# Minibinder changes against a Roadblock/LAMTOR2 domain-containing protein

The target is a Roadblock/LAMTOR2 domain-containing protein from Microbacteriaceae, possibly just one domain of it.

Target sequence: MTTALHHNKDVVARGGVLLTELDSICTSFLYAVLVTDDGFEVASVSGSDHERLASMVSSLQALAEGVAEELKIGTSEYVVLATEDGHVIQLRIPRQQLVLSAVFNKSETLGKVLSASKSTAEQIAVMVETSK

Starting minibinder: GKEEAIKLLEELANLVKDDPMVQVQVLGFKRYVKKSPLEDITEDDVKYFKKNVRTAMEIVGMPKKLKERVEKYLDKIEKALQ

Here is the predicted structure of the unmutated complex.
Amino acid sequence: MTTALHHNKDVVARGGVLLTELDSICTSFLYAVLVTDDGFEVASVSGSDHERLASMVSSLQALAEGVAEELKIGTSEYVVLATEDGHVIQLRIPRQQLVLSAVFNKSETLGKVLSASKSTAEQIAVMVETSK
Amino acid sequence: GKEEAIKLLEELANLVKDDPMVQVQVLGFKRYVKKSPLEDITEDDVKYFKKNVRTAMEIVGMPKKLKERVEKYLDKIEKALQ
């Protein structure tokens, strides 16, 4: 009856378009994945390593939620991993059992790529709510 | 059926409890199986799950003997869901 999000062809296709739009907004963009809370990839853009990223997204998200719960500060909204050569931004898609994980190099500021990623996450949330 | 698969997934989750990156994949699929009608769980879903477990085992460097035990569970789970 209710189709799982990763089986919903409209969600898969439109998710891919939104990830591609993030690529066009941020010149520092390297690759991204959109993953269900149960670990299934819904969409991805660029990069030969997107399968390994998708596999690691569940572990990172589980740890982030576990830390937030242990500290009693609510649920995780996003995690930033700042590295020598890039940023990983992993966000909860609002109101959905989906997670966006995006990787950027250092050519743009963290503020810019975080803001763009949050905007994309909200667009994905609305897209899921309007998909059949 | 689903009840058998869920039992096997619980056993597998316990087997790999010392490897959180692997256990997360198992627990994620268990949640999916519990909430999904059996007819909605596709062969591609099962293939993807098995790939995720294998990738996680490679990342953590799981010992060969434990990998073999995990593979036996993956086969049983696949058969239970057919």

Nothing here is measured: the structures are computed, and every verdict on binding rests on a prediction of the interface.

## G28V and N52L

This mutant is a far poorer predicted binder than the start and has no reliable pose. Gly28, on the binder's second helix, only grazes target Asp38, while Asn52, on the third, hydrogen-bonds to the backbone of target Gly39. Leucine's side chain cannot make that bond, and β-branched valine may fit awkwardly, so either change could be responsible.

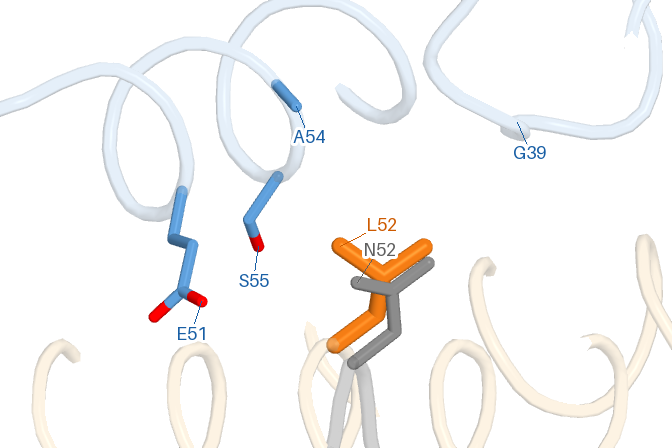
N52L beside target Gly39, Ala54 and Ser55, with the old side chain gray, the new one orange and target residues blue. Here and below, any dashes link polar atoms that lie close in one sampled model; the text goes by what most predictions agree on, which may be fewer bonds.

## V24N and F29R

Predicted binding drops sharply. On the binder's second helix, Val24 rests against target Ser58 and Ser59, and Phe29 against target Phe40. Both become polar, and the model no longer settles on a complex. A charged arginine replacing an aromatic contact is a plausible cause, though it isn't tested alone.

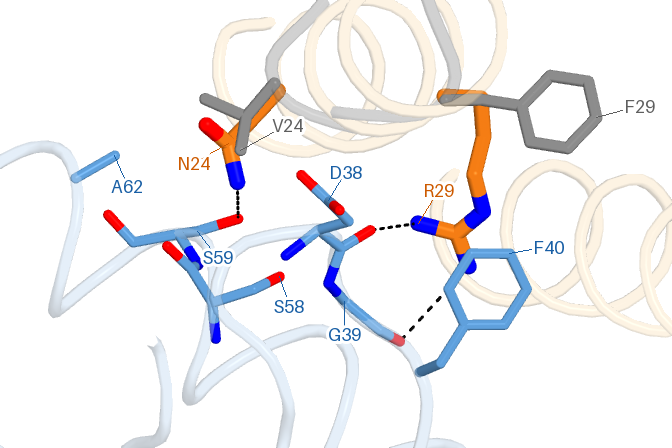
V24N and F29R with target Phe40, Ser58 and Ser59.

## D45E and I59Y

The pair is predicted to be strongly deleterious, leaving the binder's placement uncertain. From the third helix, Asp45 hydrogen-bonds to target His6 and His7 and lies against His7 and Phe40, while Ile59 meets target Arg52 and Met56. Glutamate keeps the charge but may overshoot the histidines, and tyrosine may be too bulky.

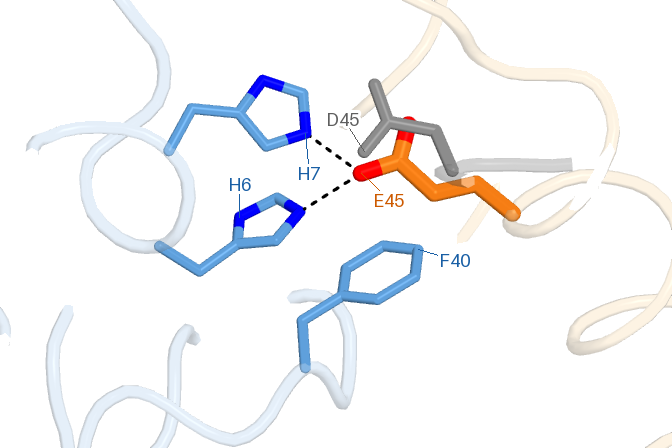
D45E near target His6, His7 and Phe40.

## Y32K

By itself, this change is predicted to diminish binding severely. The binder's Tyr32, on the second helix, nestles against target His6, Asp38 and Phe40, whereas the lysine mutant finds no dependable pose. A positive charge near Asp38 looks attractive, but apparently cannot replace the broad face of a ring.

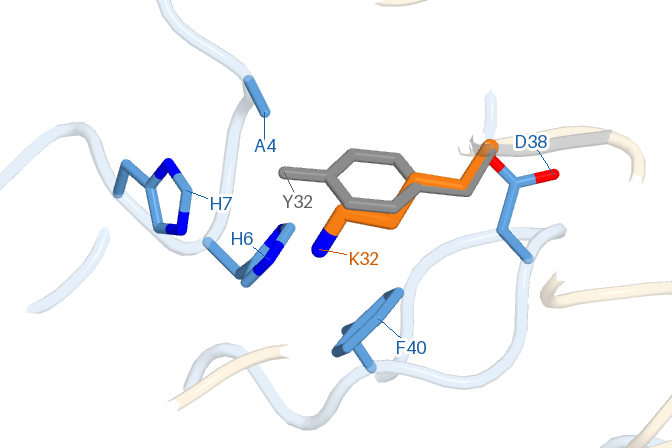
Y32K laid onto the earlier design's pose, with target His6, Asp38 and Phe40.

## D40E and Y48E

This one is a poorer predicted binder. Binder position 40, in a loop, just brushes target Met1 and His7 with either acid. On the third helix, Glu48 keeps the tyrosine's contact with target Phe40 and its hydrogen bond to the Glu41 backbone, but stops packing against Glu41. Elsewhere, binder Gln25 gains a hydrogen bond to target Ser58 as Val24 loses touch with it. Repulsion between Glu48 and target Glu41 could explain the decline.

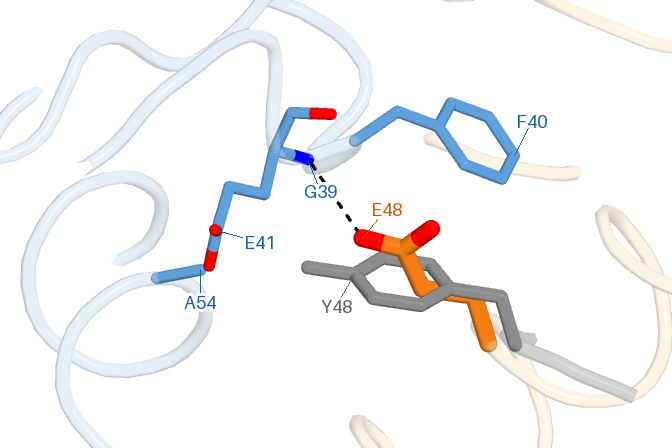
Y48E next to target Phe40 and Glu41.

## F29Y and K51R

Conservative as they are, these changes are predicted to be very damaging, and no trustworthy complex emerges. Tyrosine adds a hydroxyl to the binder ring that meets target Phe40. Lys51, on the third helix, forms a salt bridge with target Glu51, which arginine could in principle keep. Either site may be sensitive to shape.

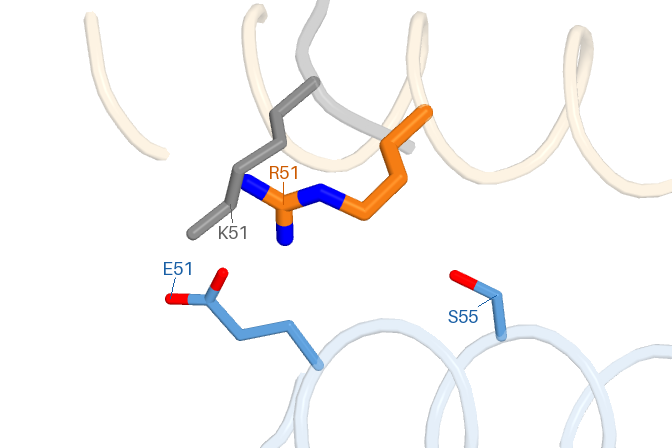
K51R with target Glu51 and Ser55.

## F29I and D40R

The mutant is a much weaker predicted binder, with no convincing pose. Isoleucine keeps binder position 29 hydrophobic but gives up the ring facing target Phe40. D40R reverses a loop charge that hardly reaches target Met1 and His7. The lost ring seems the likelier culprit, though the two can't be separated.

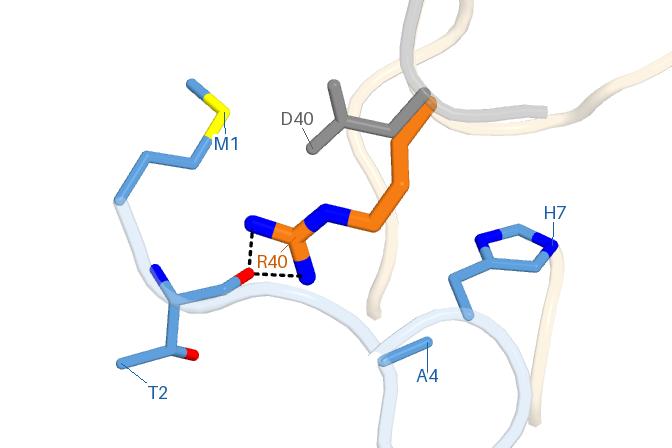
D40R near target Met1 and His7.

## F29Y and I59W

Together these are predicted to cut binding steeply, and the docking becomes unreliable. Tryptophan is far larger than the isoleucine lying against target Arg52 and Met56. Every replacement of binder Phe29 so far has fared badly, suggesting that target Phe40 prefers a plain phenyl partner, but each came with a second change.

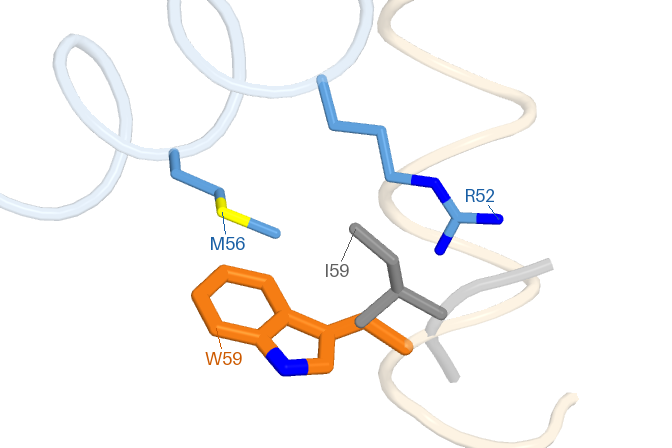
I59W beside target Arg52 and Met56.

## Q25L and T55Y

A large loss of binding is predicted, with no well-defined pose. Gln25, on the binder's second helix, hydrogen-bonds to the backbone of target Ser55, which leucine's side chain cannot do. Thr55, on the third, only skims target Arg52 and Ser55, and a tyrosine might crowd them.

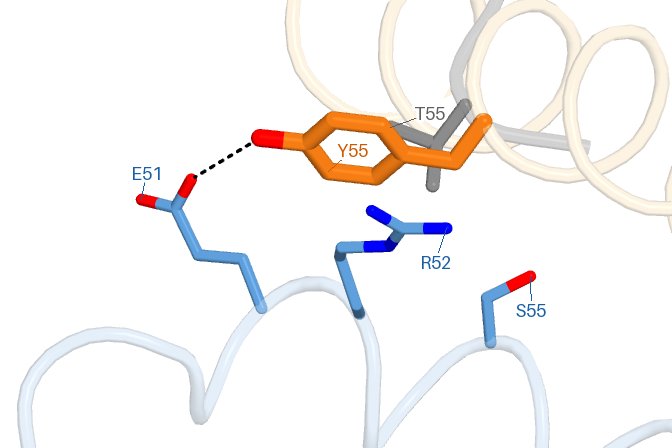
T55Y with target Arg52 and Ser55.

## G28L and Y48Q

This pair is predicted to boost binding, and the mutant becomes the current lead. Leu28 packs against target Asp38, which glycine scarcely reached, and leucine is also the better helix former. Gln48 stays on target Phe40 but gives up the tyrosine's contacts with Glu41.

The surrounding interface shifts too. Binder Gln25 adds hydrogen bonds to target Ser58 and Ser59, and the backbone of binder Asn52 adds one to target Ser55. Binder Val24 leaves Ser58 and Ser59, and Asp45 stops packing on target His7. The binder may be seating better overall, but neither change can take the credit from this mutant alone.

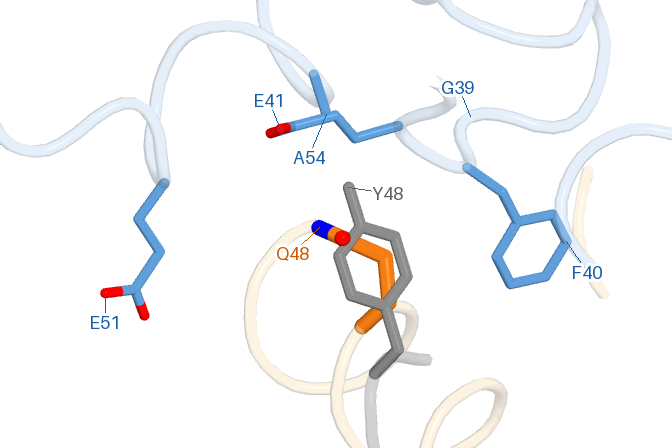
Y48Q with target Phe40, Glu41 and Ala54.

## L27E and T55V

The combination is predicted to be beneficial and takes over as the current lead. Position 27, on the binder's second helix, has no lasting target contact before or after. Val55 lies against target Arg52 and Ser55, as threonine does in the previous lead, and the starting salt bridge from binder Lys51 to target Glu51 returns. Swapping a hydroxyl for a methyl may suit the aliphatic stem of Arg52, though Glu27 could contribute indirectly.

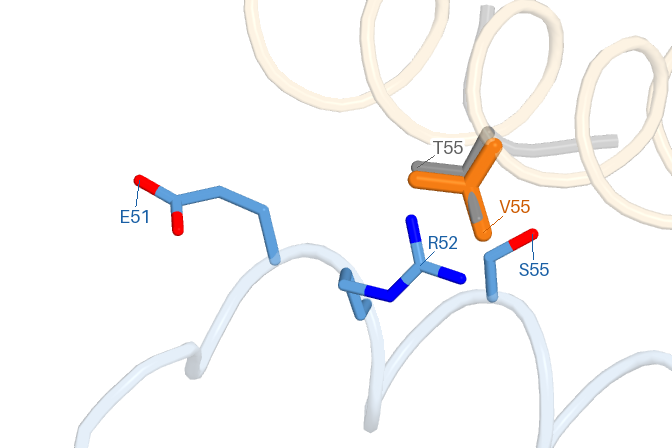
T55V beside target Glu51, Arg52 and Ser55.

## Q25K and Y32N

Against the current lead, this is a far poorer predicted binder, and its position on the target is unresolved. Binder Gln25 uses an amide, both donor and acceptor, to bond with the target's Ser55 backbone, Ser58 and Ser59, while lysine can only donate. Asparagine removes the ring covering target His6, Asp38 and Phe40. Either loss could be enough.

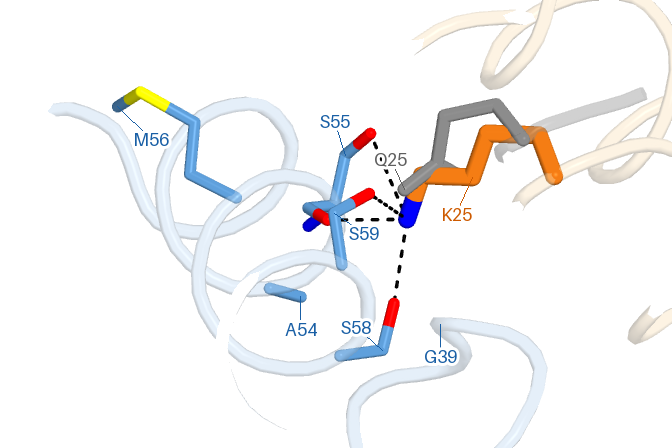
Q25K among target Ser55, Ser58 and Ser59.

## D45Y

This lone change is predicted to be highly deleterious, and no credible pose remains. Binder Asp45 hydrogen-bonds to target His6 and His7 while touching Phe40. Tyrosine removes the carboxylate and adds bulk. Taken with the earlier glutamate mutant, this suggests the site wants a short acid.

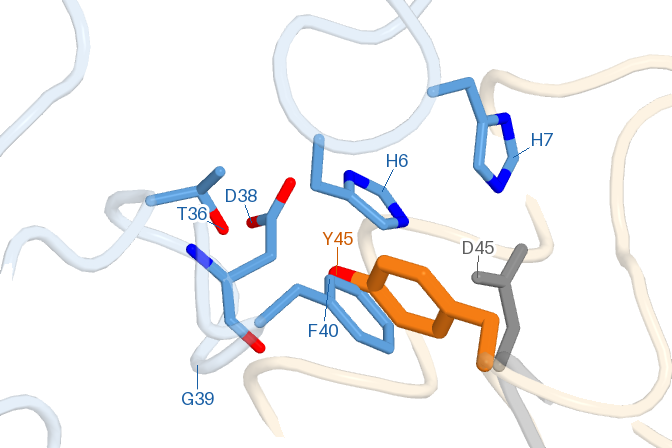
D45Y laid onto the earlier design's pose, with target His6, His7 and Phe40.

## Q48Y

Restoring the original tyrosine is predicted to diminish binding greatly. Yet Tyr48 touches target Phe40, Glu41 and Ala54, where glutamine touches only Phe40, so the contacts don't explain the result. Perhaps the ring interferes with the way this version of the binder sits. In this background, glutamine is clearly favored.

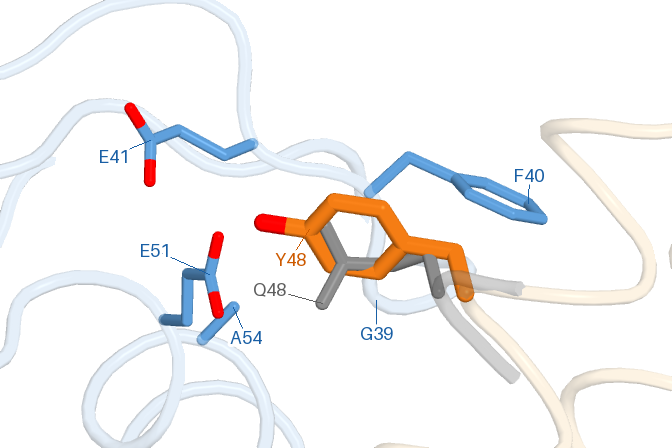
Q48Y with target Phe40, Glu41 and Ala54.

## V24T

This mutant is a better predicted binder and is now the current lead. In the previous lead, binder Val24 rests on target Ala62, whereas Thr24 only lightly touches Ser59 and Ala62. No new bond accounts for the gain. One guess is that a side chain of valine's shape but with a hydroxyl is more comfortable at this lightly contacted edge.

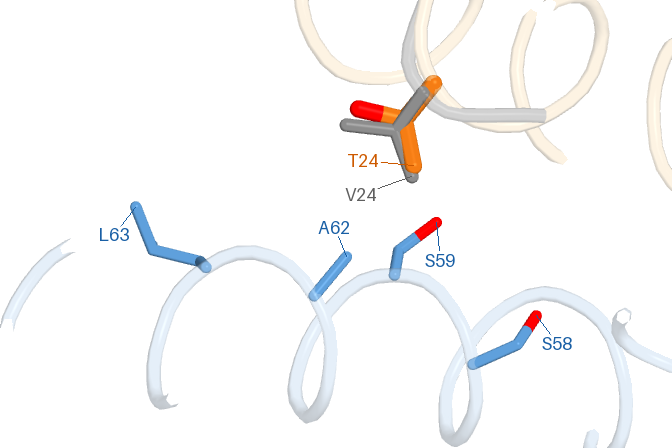
V24T near target Ser59 and Ala62.

## Y32R and D45S

Predicted binding falls far below the current lead's, and the complex cannot be modelled with confidence. Arginine replaces the binder ring on target His6, Asp38 and Phe40. Serine is uncharged and may be too short to bridge target His6 and His7. Both positions have already proved sensitive to single changes.

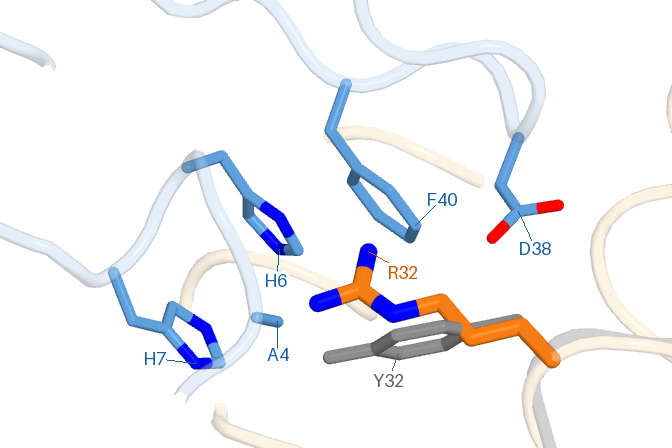
Y32R laid onto the earlier design's pose, with target His6, Asp38 and Phe40.

## L28A

Trimming this side chain is predicted to be strongly deleterious. Binder Leu28 spans target Asp38 and Ser58, but alanine reaches only Asp38. Binder Arg31 also loses its salt bridge to Asp38 and its hydrogen bond to the target's Asp37 backbone. Since alanine is an excellent helix former, leucine's value probably lies in filling space and supporting Arg31.

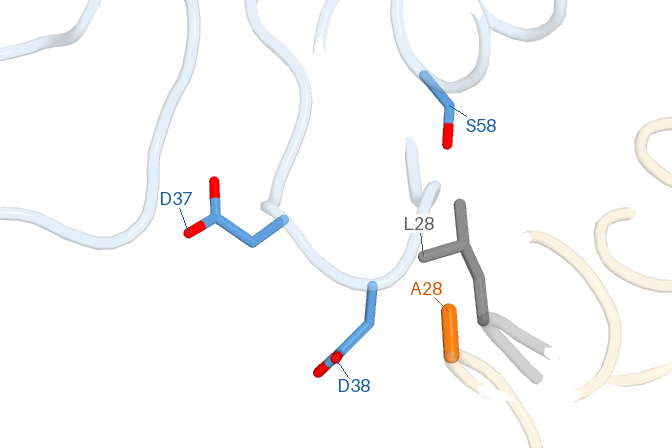
L28A with target Asp37, Asp38 and Ser58.

## The final design

The best design overall carries V24T, L27E, G28L, Y48Q and T55V. It is a far better predicted binder than the start, with a confidently modelled interface.

Final sequence: GKEEAIKLLEELANLVKDDPMVQTQVELFKRYVKKSPLEDITEDDVKQFKKNVRVAMEIVGMPKKLKERVEKYLDKIEKALQ

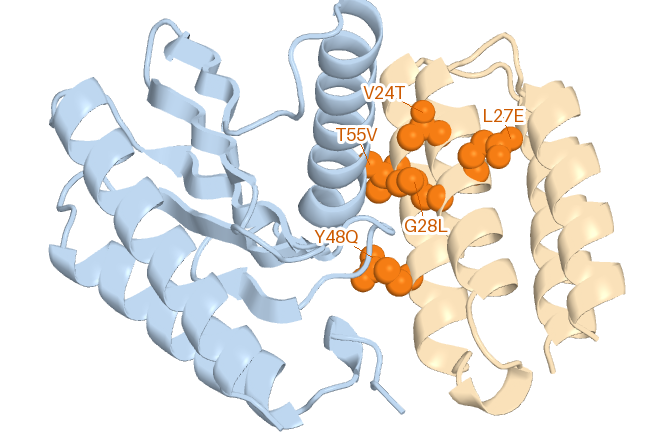
The final complex, with the target pale blue, the binder pale orange and side chains that differ from the start as orange spheres.

## What this target wants

The predictions favor a binder that surrounds target Phe40 with Phe29, Tyr32, Asp45 and Gln48. Single changes support an aromatic ring at 32, a short acid at 45 facing target His6 and His7, and glutamine over tyrosine at 48. The case for Phe29 rests only on paired changes.

Target Asp38 is best met by a long hydrophobic side chain, Leu28, with salt bridges from binder Arg31 and Lys35. The serine-rich target helix is served by the binder's Gln25 and Asn52, the latter also bonding to target Gly39, and by a small polar Thr24 at the edge. Binder Lys51 and Glu58 pair with target Glu51 and Arg52, while compact Val55 and Ile59 cover target Arg52, Ser55 and Met56.

The predictions disfavor losing the ring at binder position 32, replacing Asp45 or shrinking Leu28. More tentatively, they argue against an acid at 48, large aromatics at 55 or 59, and giving up the amides at 25 and 52. Even conservative swaps deserve caution here, and extra contacts do not guarantee better predicted binding.